# Side-chain replacements in a minibinder against a YhcH/YjgK/YiaL family protein

The target was a bacterial protein of the YhcH/YjgK/YiaL family. Its site consisted of a β-strand available for backbone pairing, together with neighbouring strands and loops. The binder was an 80-residue minibinder. All structures and binding outcomes were computed, not measured.

Target sequence: MIIGSLKDTQRIALFHPLFETLFDFLTNNDLADIQLGKTELLENKLYIICSVLEKGASREQLLEGHRKYIDVHILLEGKETIGWTPLSKALCKQKDYDEAKDYLLYADTPSVFIDVNPGEFVIVYPEDLHAPGIGDGKIRKLVAKVLLDS

Starting binder: RLSDEELAQVADELAALGNDYTAAENPDEPGLSFRYEGDKLFATVVDEDGTKYIFQIQDSPSTKEEVAEYLADIINGSIR

Predicted complex (target, then binder):
Amino acid sequence: MIIGSLKDTQRIALFHPLFETLFDFLTNNDLADIQLGKTELLENKLYIICSVLEKGASREQLLEGHRKYIDVHILLEGKETIGWTPLSKALCKQKDYDEAKDYLLYADTPSVFIDVNPGEFVIVYPEDLHAPGIGDGKIRKLVAKVLLDS
Amino acid sequence: RLSDEELAQVADELAALGNDYTAAENPDEPGLSFRYEGDKLFATVVDEDGTKYIFQIQDSPSTKEEVAEYLADIINGSIR
């Protein structure tokens, strides 16, 4: 798992071939103008989803994991808390891996809660379970999906 | 443009894709609701715990099946 700022991406961008493309898009566009919904940056390999949570989740939010895609959670407005636990520590499986949808679920209590401010991001790999969207107010965010094996 | 009746049937199409939401009469109730702003179609998804998501359905879909496929992709990529 990596926690970072959009102001300081140079070192982090080296960790995956598509991260430079993602961070260049995010720095070369006005983030206030990103439309709600899906934007494909590279077909089936790199896309972003912009959403508004009018009401965030409680701290009882389930932990989710992915195997095919890396998640990059980028906060644009409001406050988001993201729970984290390593997959190797998780015990309370709620849903087995769904290959068609690329996700699994656990009901474990997160080991850590991370407060994310606007312009900050969290990168989660397959070994990282995460509970996103936690908050008591309005949240505007991106989720970037990055194909792991590219 | 989709009719109100067609939009109400999107929940059934979405359930067939493995995303179990019910049609909601208004955007504050649990489930799936829609509204147009001009030609732009917006979806509101309210989870069982009351978490409320708003998306825009892009690319001007003409069928309830197209709306459901778009939403399934968005839900799986961002909510789950």
């Amino acid at each position: 798992m990596i926690i970072g700022s959009l102001k300081d991406t140079q070192r982090i961008a080296l960790f995956h071939p598509l991260f430079e493309t993602l961070f260049d898009f995010l720095t070369n566009n006005d983030l206030a103008d990103i439309q709600l919904g899906k934007t494909e940056l590279l077909e089936n390999k790199l896309y972003i989803i912009c959403s508004v949570l009018e009401k965030g989740a409680s701290r009882e939010q389930l932990l989710e994991g992915h195997r095919k895609y890396i998640d990059v959670h980028i906060l644009l407005e409001g406050k988001e808390t993201i729970g984290w636990t390593p997959l190797s520590k998780a015990l309370c499986k709620q849903k087995d891996y769904d290959e068609a949808k690329d996700y699994l679920l656990y009901a474990d209590t997160p080991s850590v809660f991370i407060d994310v401010n606007p312009g900050e991001f969290v990168i989660v790999y397959p070994e990282d379970l995460h509970a996103p969207g936690i908050g008591d107010g309005k949240i505007r965010k991106l989720v970037a999906k990055v194909l792991l094996d590219s | 443009r989709l009719s109100d009746e067609e939009l109400a049937q999107v929940a059934d199409e979405l359930a067939a894709l493995g995303n179990d939401y019910t049609a909601a009469e208004n955007p504050d109730e649990p489930g799936l609701s829609f509204r147009y702003e001009g030609d732009k179609l917006f979806a509101t998804v309210v989870d069982e715990d009351g978490t409320k998501y708003i998306f825009q359905i892009q690319d001007s879909p003409s069928t309830k099946e197209e709306v459901a496929e778009y939403l399934a992709d968005i839900i799986n990529g961002s909510i789950r």

In the starting model, binder strand 3 paired with the target, K52 making backbone hydrogen bonds to target E54 and K55, and I54 to target V52. Along this strand, binder Y53 rested on target L53, and binder F55 on target I49 and S51. Binder F42, Q56 and Q58 gathered around target L36. From helix 2, binder Y70 hydrogen-bonded to the backbone of target K38, with which binder D73 formed a salt bridge. Binder G18, N76 and R80 met the target loop carrying K101 and Y103.

Each mutant was built on the best design up to that point, the current lead, and compared with it. Residues below belong to the binder unless assigned to the target.

## 1. Y53L/Y70D

With Y53L/Y70D, predicted binding came out far weaker than for the starting design. Leucine at position 53 still lay against target L53. Aspartate at position 70, however, made no lasting contact, and the tyrosine's hydrogen bond to the target K38 backbone was gone. T51 also left target G56 and A57, and S78 left target I49. Aspartate was probably too short to reach the backbone, but either replacement could have caused the decline. Neither was kept.

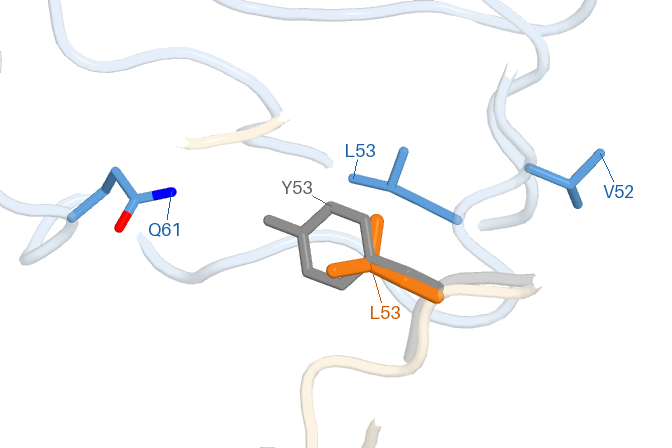
Y53L is shown near target V52, L53 and Q61, with the old side chain gray, the new one orange and target residues blue. The close-ups each come from a single predicted structure, whose polar contacts are dashed; the text goes by what most predictions agree on, which may be fewer bonds.

## 2. K52F/Y53W

When K52F/Y53W was introduced, the prediction was a severe impairment of binding. K52 had paired with the target backbone and lain against target E54, while Y53 had covered target L53. The mutant could not be placed reliably on the target, so its contacts were unknown. Adjacent bulky rings may have been hard to accommodate on the pairing strand. The starting design remained the current lead.

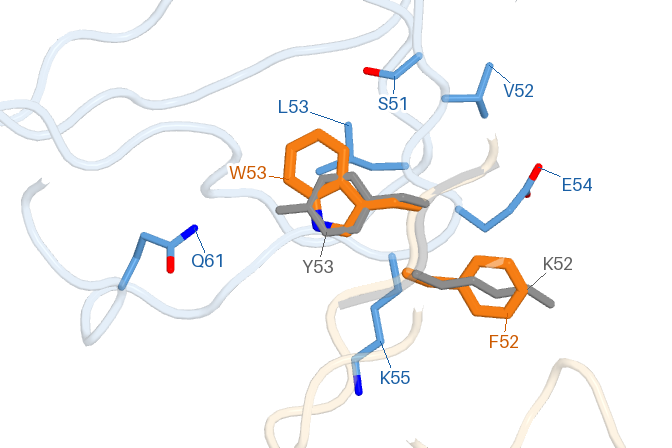
K52F/Y53W is shown beside target residues S51 to K55 and Q61.

## 3. N19F

Owing to N19F, the modelled complex strengthened. The asparagine, in a binder loop, had only grazed target K101, whereas phenylalanine packed against it. Lysine has a long hydrocarbon stem beneath its charge, which plausibly suited a flat, nonpolar ring. Elsewhere, N76 gained a hydrogen bond to the target K101 backbone, and I74 lost contact with target I49. The N19F mutant became the current lead.

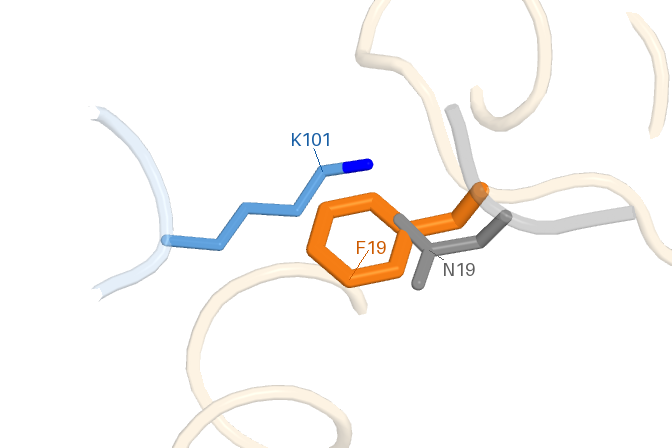
N19F is shown with target K101.

## 4. T51I/I79V

Predicted binding by the T51I/I79V mutant trailed far behind that of the current lead. On strand 3, threonine had touched target G56 and A57, but isoleucine reached only the latter. On helix 2, valine gave up the marginal contact of I79 with target E64. Although I74 gained target G37, K52 lost its backbone bond to target K55, S78 left target I49, and R80 left target Y103. The larger residue at 51 may have disturbed the adjacent strand pairing, but its effect was not isolated. The pair was dropped.

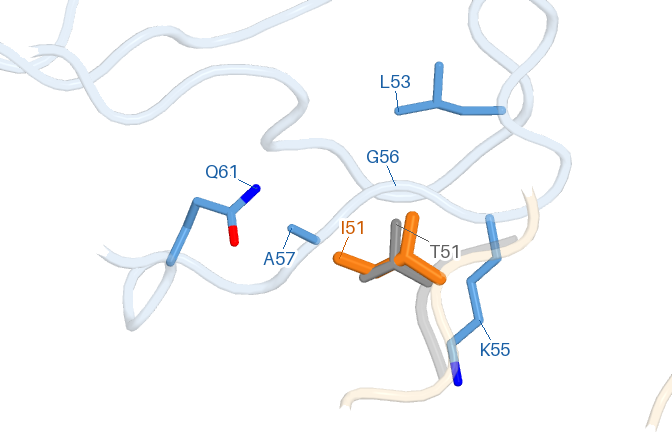
T51I is shown among target L53, K55, G56, A57 and Q61.

## 5. Q56Y/R80M

With Q56Y/R80M, computed binding came out weaker than for the current lead, which was retained. Tyrosine on strand 3 kept the glutamine's contact with target L36 and added target Q35, while methionine at the C-terminus lay on target Y103 as arginine had. Y70 gained packing against target K38, but Q58 lost its hydrogen bond to the target L36 backbone, and F55 lost target I49. The new ring may have displaced its neighbours, although a cost from R80M could not be excluded.

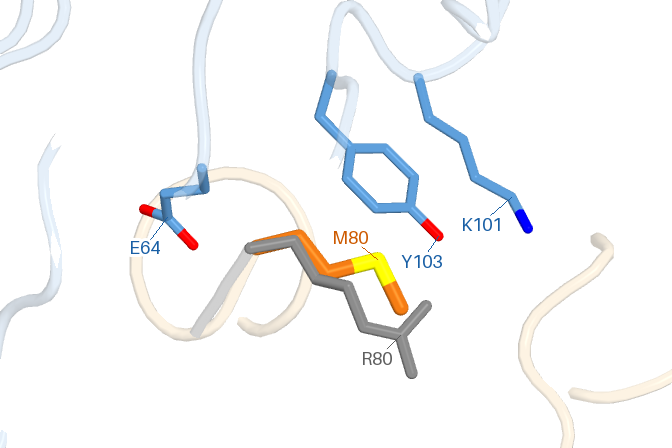
R80M is shown near target E64, K101 and Y103.

## 6. F19M

When F19M was introduced, binding was predicted to be impaired. Methionine still lay against target K101, so the contacts alone did not explain the difference. A flexible chain may have covered the lysine stem less effectively than a rigid ring. F19 was kept.

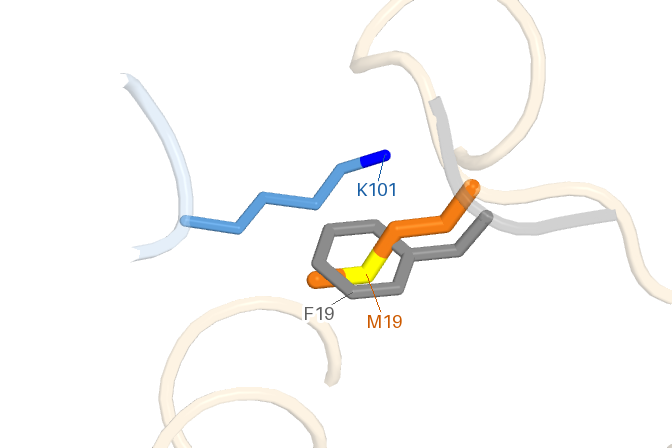
F19M is shown next to target K101.

## 7. Q56T/Q58H

Owing to Q56T/Q58H, the modelled complex weakened greatly. Threonine stayed against target L36 and added a hydrogen bond to its backbone. Histidine, in the loop after strand 3, preserved the glutamine's bond to that backbone, bonded to the target K38 backbone as well, and touched target G37. Meanwhile, F42 separated from target L36, and F55 from target I49. The added polar contacts, which carry a cost in displaced water, apparently did not repay the lost hydrophobic packing. Both replacements were discarded.

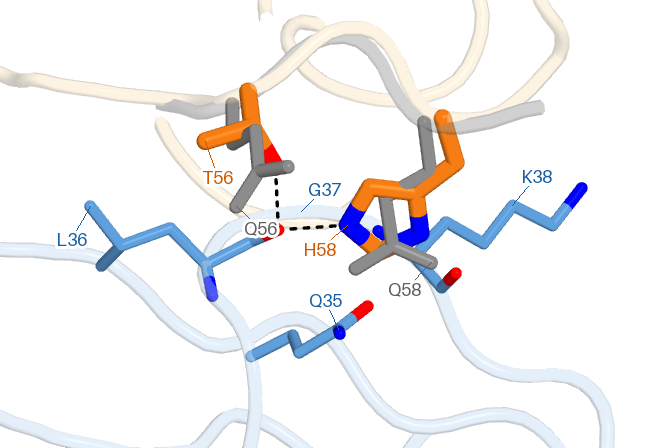
Q56T/Q58H is shown alongside target Q35, L36, G37 and K38.

## 8. G18K/Y70F

Predicted binding by the G18K/Y70F mutant fell far short of that of the current lead. Loop position 18 kept its backbone hydrogen bond to target K101, and the lysine side chain added no contact. Phenylalanine at 70, lacking the hydroxyl, lost the bond to the target K38 backbone and rested on target L36 and G37 instead. F55 also lost target I49. The missing hydroxyl was a plausible cause, but so was the loss of glycine's backbone freedom. Neither change was carried forward.

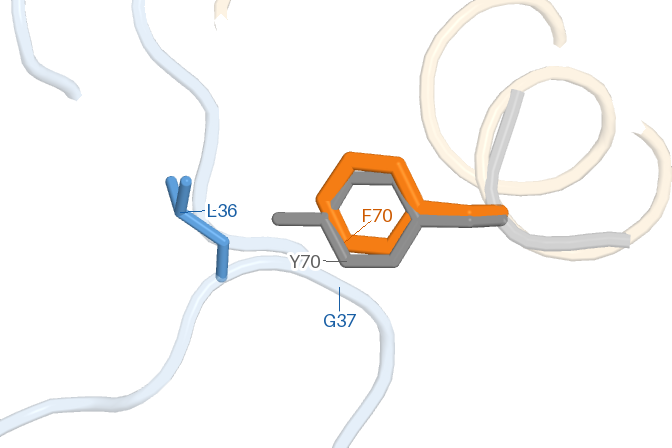
Y70F is shown with target L36 and G37, the old binder overlaid on the new pose.

## 9. I79T

With I79T, predicted binding came out weaker than for the current lead. Isoleucine on helix 2 had only brushed target E64, and threonine made similarly faint contact with target E64 and P132, while F55 lost target I49. Since position 79 hardly engaged the target, the effect may have been indirect, through poorer packing of a smaller side chain within the binder. I79 was retained.

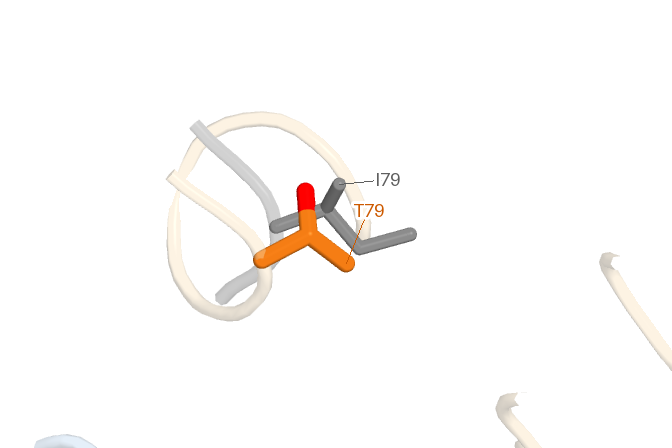
I79T is shown with no target residue close enough to be drawn.

## 10. F55Y/R80K

When F55Y/R80K was introduced, the computed verdict was a large loss of binding. Tyrosine on strand 3 kept target S51 but lost target I49, from which S78 also separated. Lysine at 80 exchanged the arginine's packing on target Y103 for a backbone hydrogen bond to target E64. A hydroxyl may have been poorly suited to the nonpolar surface around target I49, though leaving target Y103 could also have mattered. The current lead was unchanged.

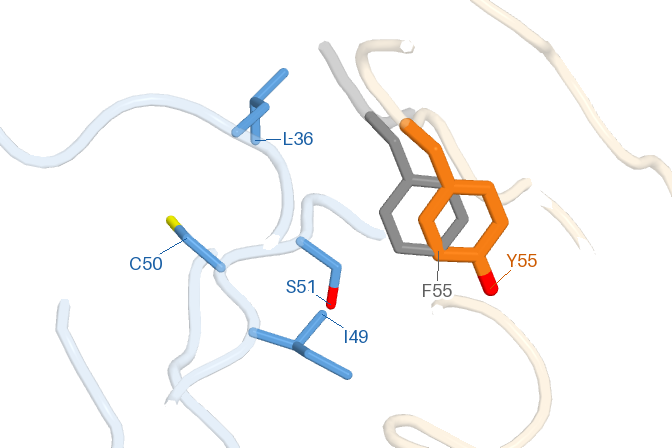
F55Y is shown near target L36, I49, C50 and S51.

## 11. Y53K

Owing to Y53K, the predicted complex weakened sharply, and the replacement was rejected. Lysine touched target L53 as tyrosine had, so no lost contact accounted for the result. A narrow, charged side chain was presumably a poorer cover for leucine than a broad ring.

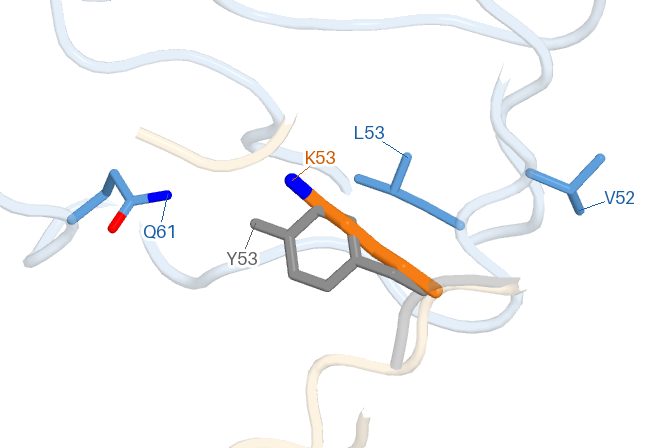
Y53K is shown beside target V52, L53 and Q61.

## 12. Y53N

Computed binding by the Y53N mutant trailed that of the current lead, though by less than with lysine. Contact with target L53 again persisted and offered no explanation. Asparagine avoided a charge, but its small nonpolar surface and low preference for β-strands may have counted against it. Y53 stayed.

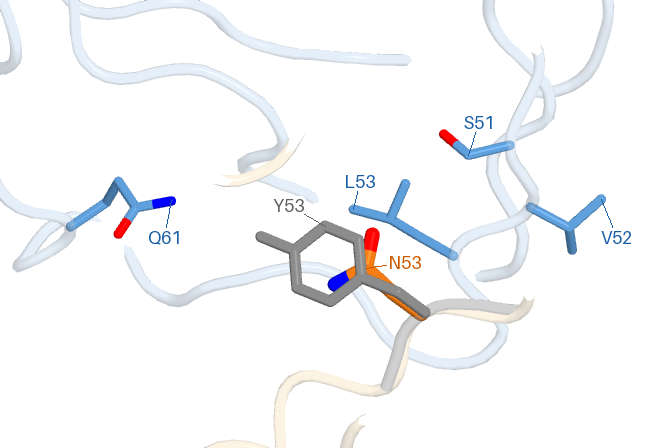
Y53N is shown with target S51, V52, L53 and Q61.

## 13. Q58Y

With Q58Y, modelled binding came out far weaker than for the current lead. The glutamine's hydrogen bond to the target L36 backbone gave way to ring packing on target Q35 and L36. F42 lost target L36, and at the far end of strand 3, T51 lost target G56 and A57. This suggested that the bulky ring both removed a polar anchor and shifted the binder. Q58 was kept.

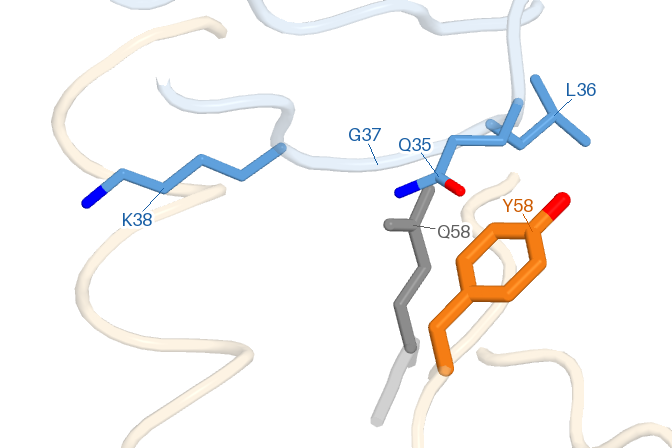
Q58Y is shown next to target Q35, L36, G37 and K38.

## 14. K52M/R80Q

When K52M/R80Q was introduced, the prediction was improved binding. Methionine preserved the backbone pairing with target E54 and K55 and the packing against target E54, and glutamine took the arginine's place on target Y103. The unchanged contacts did not explain the gain. Both replacements removed a positive charge while keeping a flexible side chain, which may have eased repulsion from target lysines or lowered the cost of burial. Neither could be credited alone. The mutant, which also carried N19F, became the current lead.

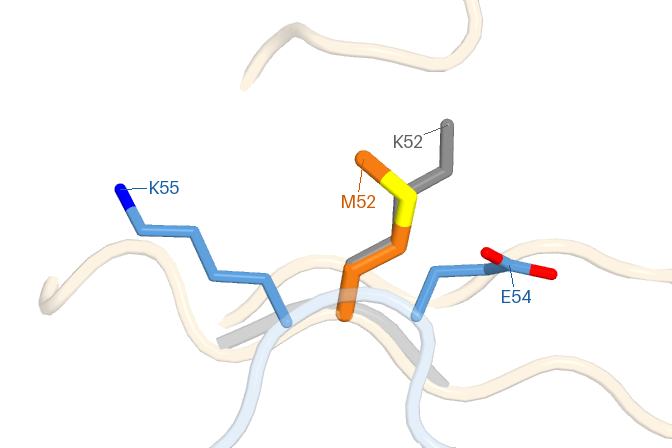
K52M is shown with target E54 and K55.

## 15. M52Y/Y53S

Owing to M52Y/Y53S, the computed complex weakened drastically. M52 had paired with target E54 and K55, and Y53 had covered target L53, but the mutant yielded no dependable binding arrangement. A ring at 52, a very small residue at 53, or both may have undermined the strand pairing. The pair was not adopted.

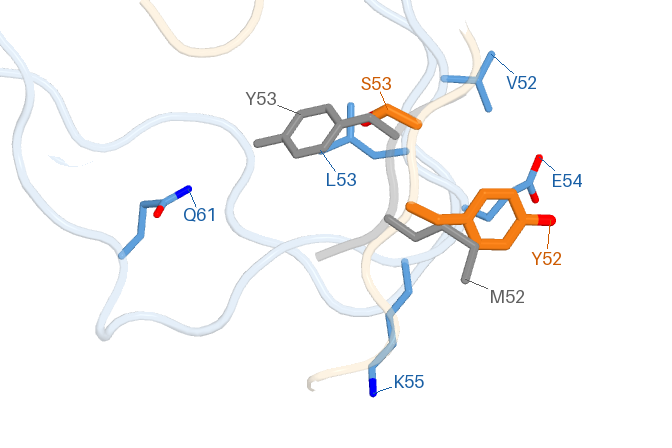
M52Y/Y53S is shown beside target residues V52 to K55 and Q61.

## 16. F42H

Predicted binding by the F42H mutant fell below that of the current lead. Phenylalanine on strand 2 had packed against target L36, which histidine scarcely reached. The smaller, more polar ring was probably a poorer partner for leucine, and F42 was retained.

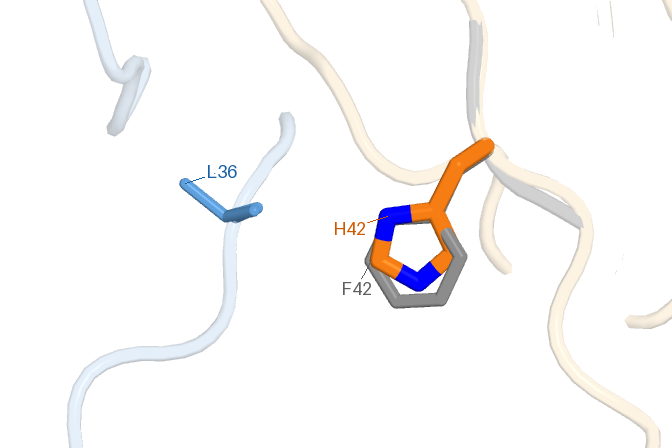
F42H is shown near target L36.

## Final design and target preferences

The best design was N19F/K52M/R80Q. Its interface was modelled with confidence, and its predicted binding was far better than that of the starting design.

Final binder: RLSDEELAQVADELAALGFDYTAAENPDEPGLSFRYEGDKLFATVVDEDGTMYIFQIQDSPSTKEEVAEYLADIINGSIQ

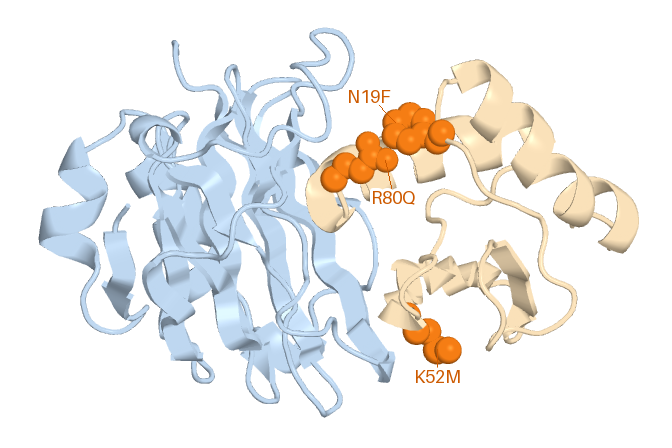
The whole final complex is shown with the target pale blue, the binder pale orange and the side chains that differ from the start as orange spheres.

The predictions favored a binder strand paired with the backbone of target V52, E54 and K55. On that strand, tyrosine at 53 was preferred over lysine or asparagine against target L53, and F55 covered target I49 and S51. Around target L36, they favored a nonpolar ring at 42 and a hydrogen-bonding glutamine at 58. The best design also retained T51, Q56 and Y70, which were replaced only in pairs, and the salt bridge from D73 to target K38, which was never varied.

Against target K101, the predictions favored phenylalanine at 19 over asparagine or methionine. They also favored neutral, flexible methionine and glutamine at 52 and 80, taken together. They disfavored tyrosine at 58, histidine at 42, threonine at 79, and aromatic residues at 52 combined with a change at 53. New contacts generally brought no predicted benefit when the mutant also gave up backbone hydrogen bonds or the phenylalanine packing on target L36 and I49.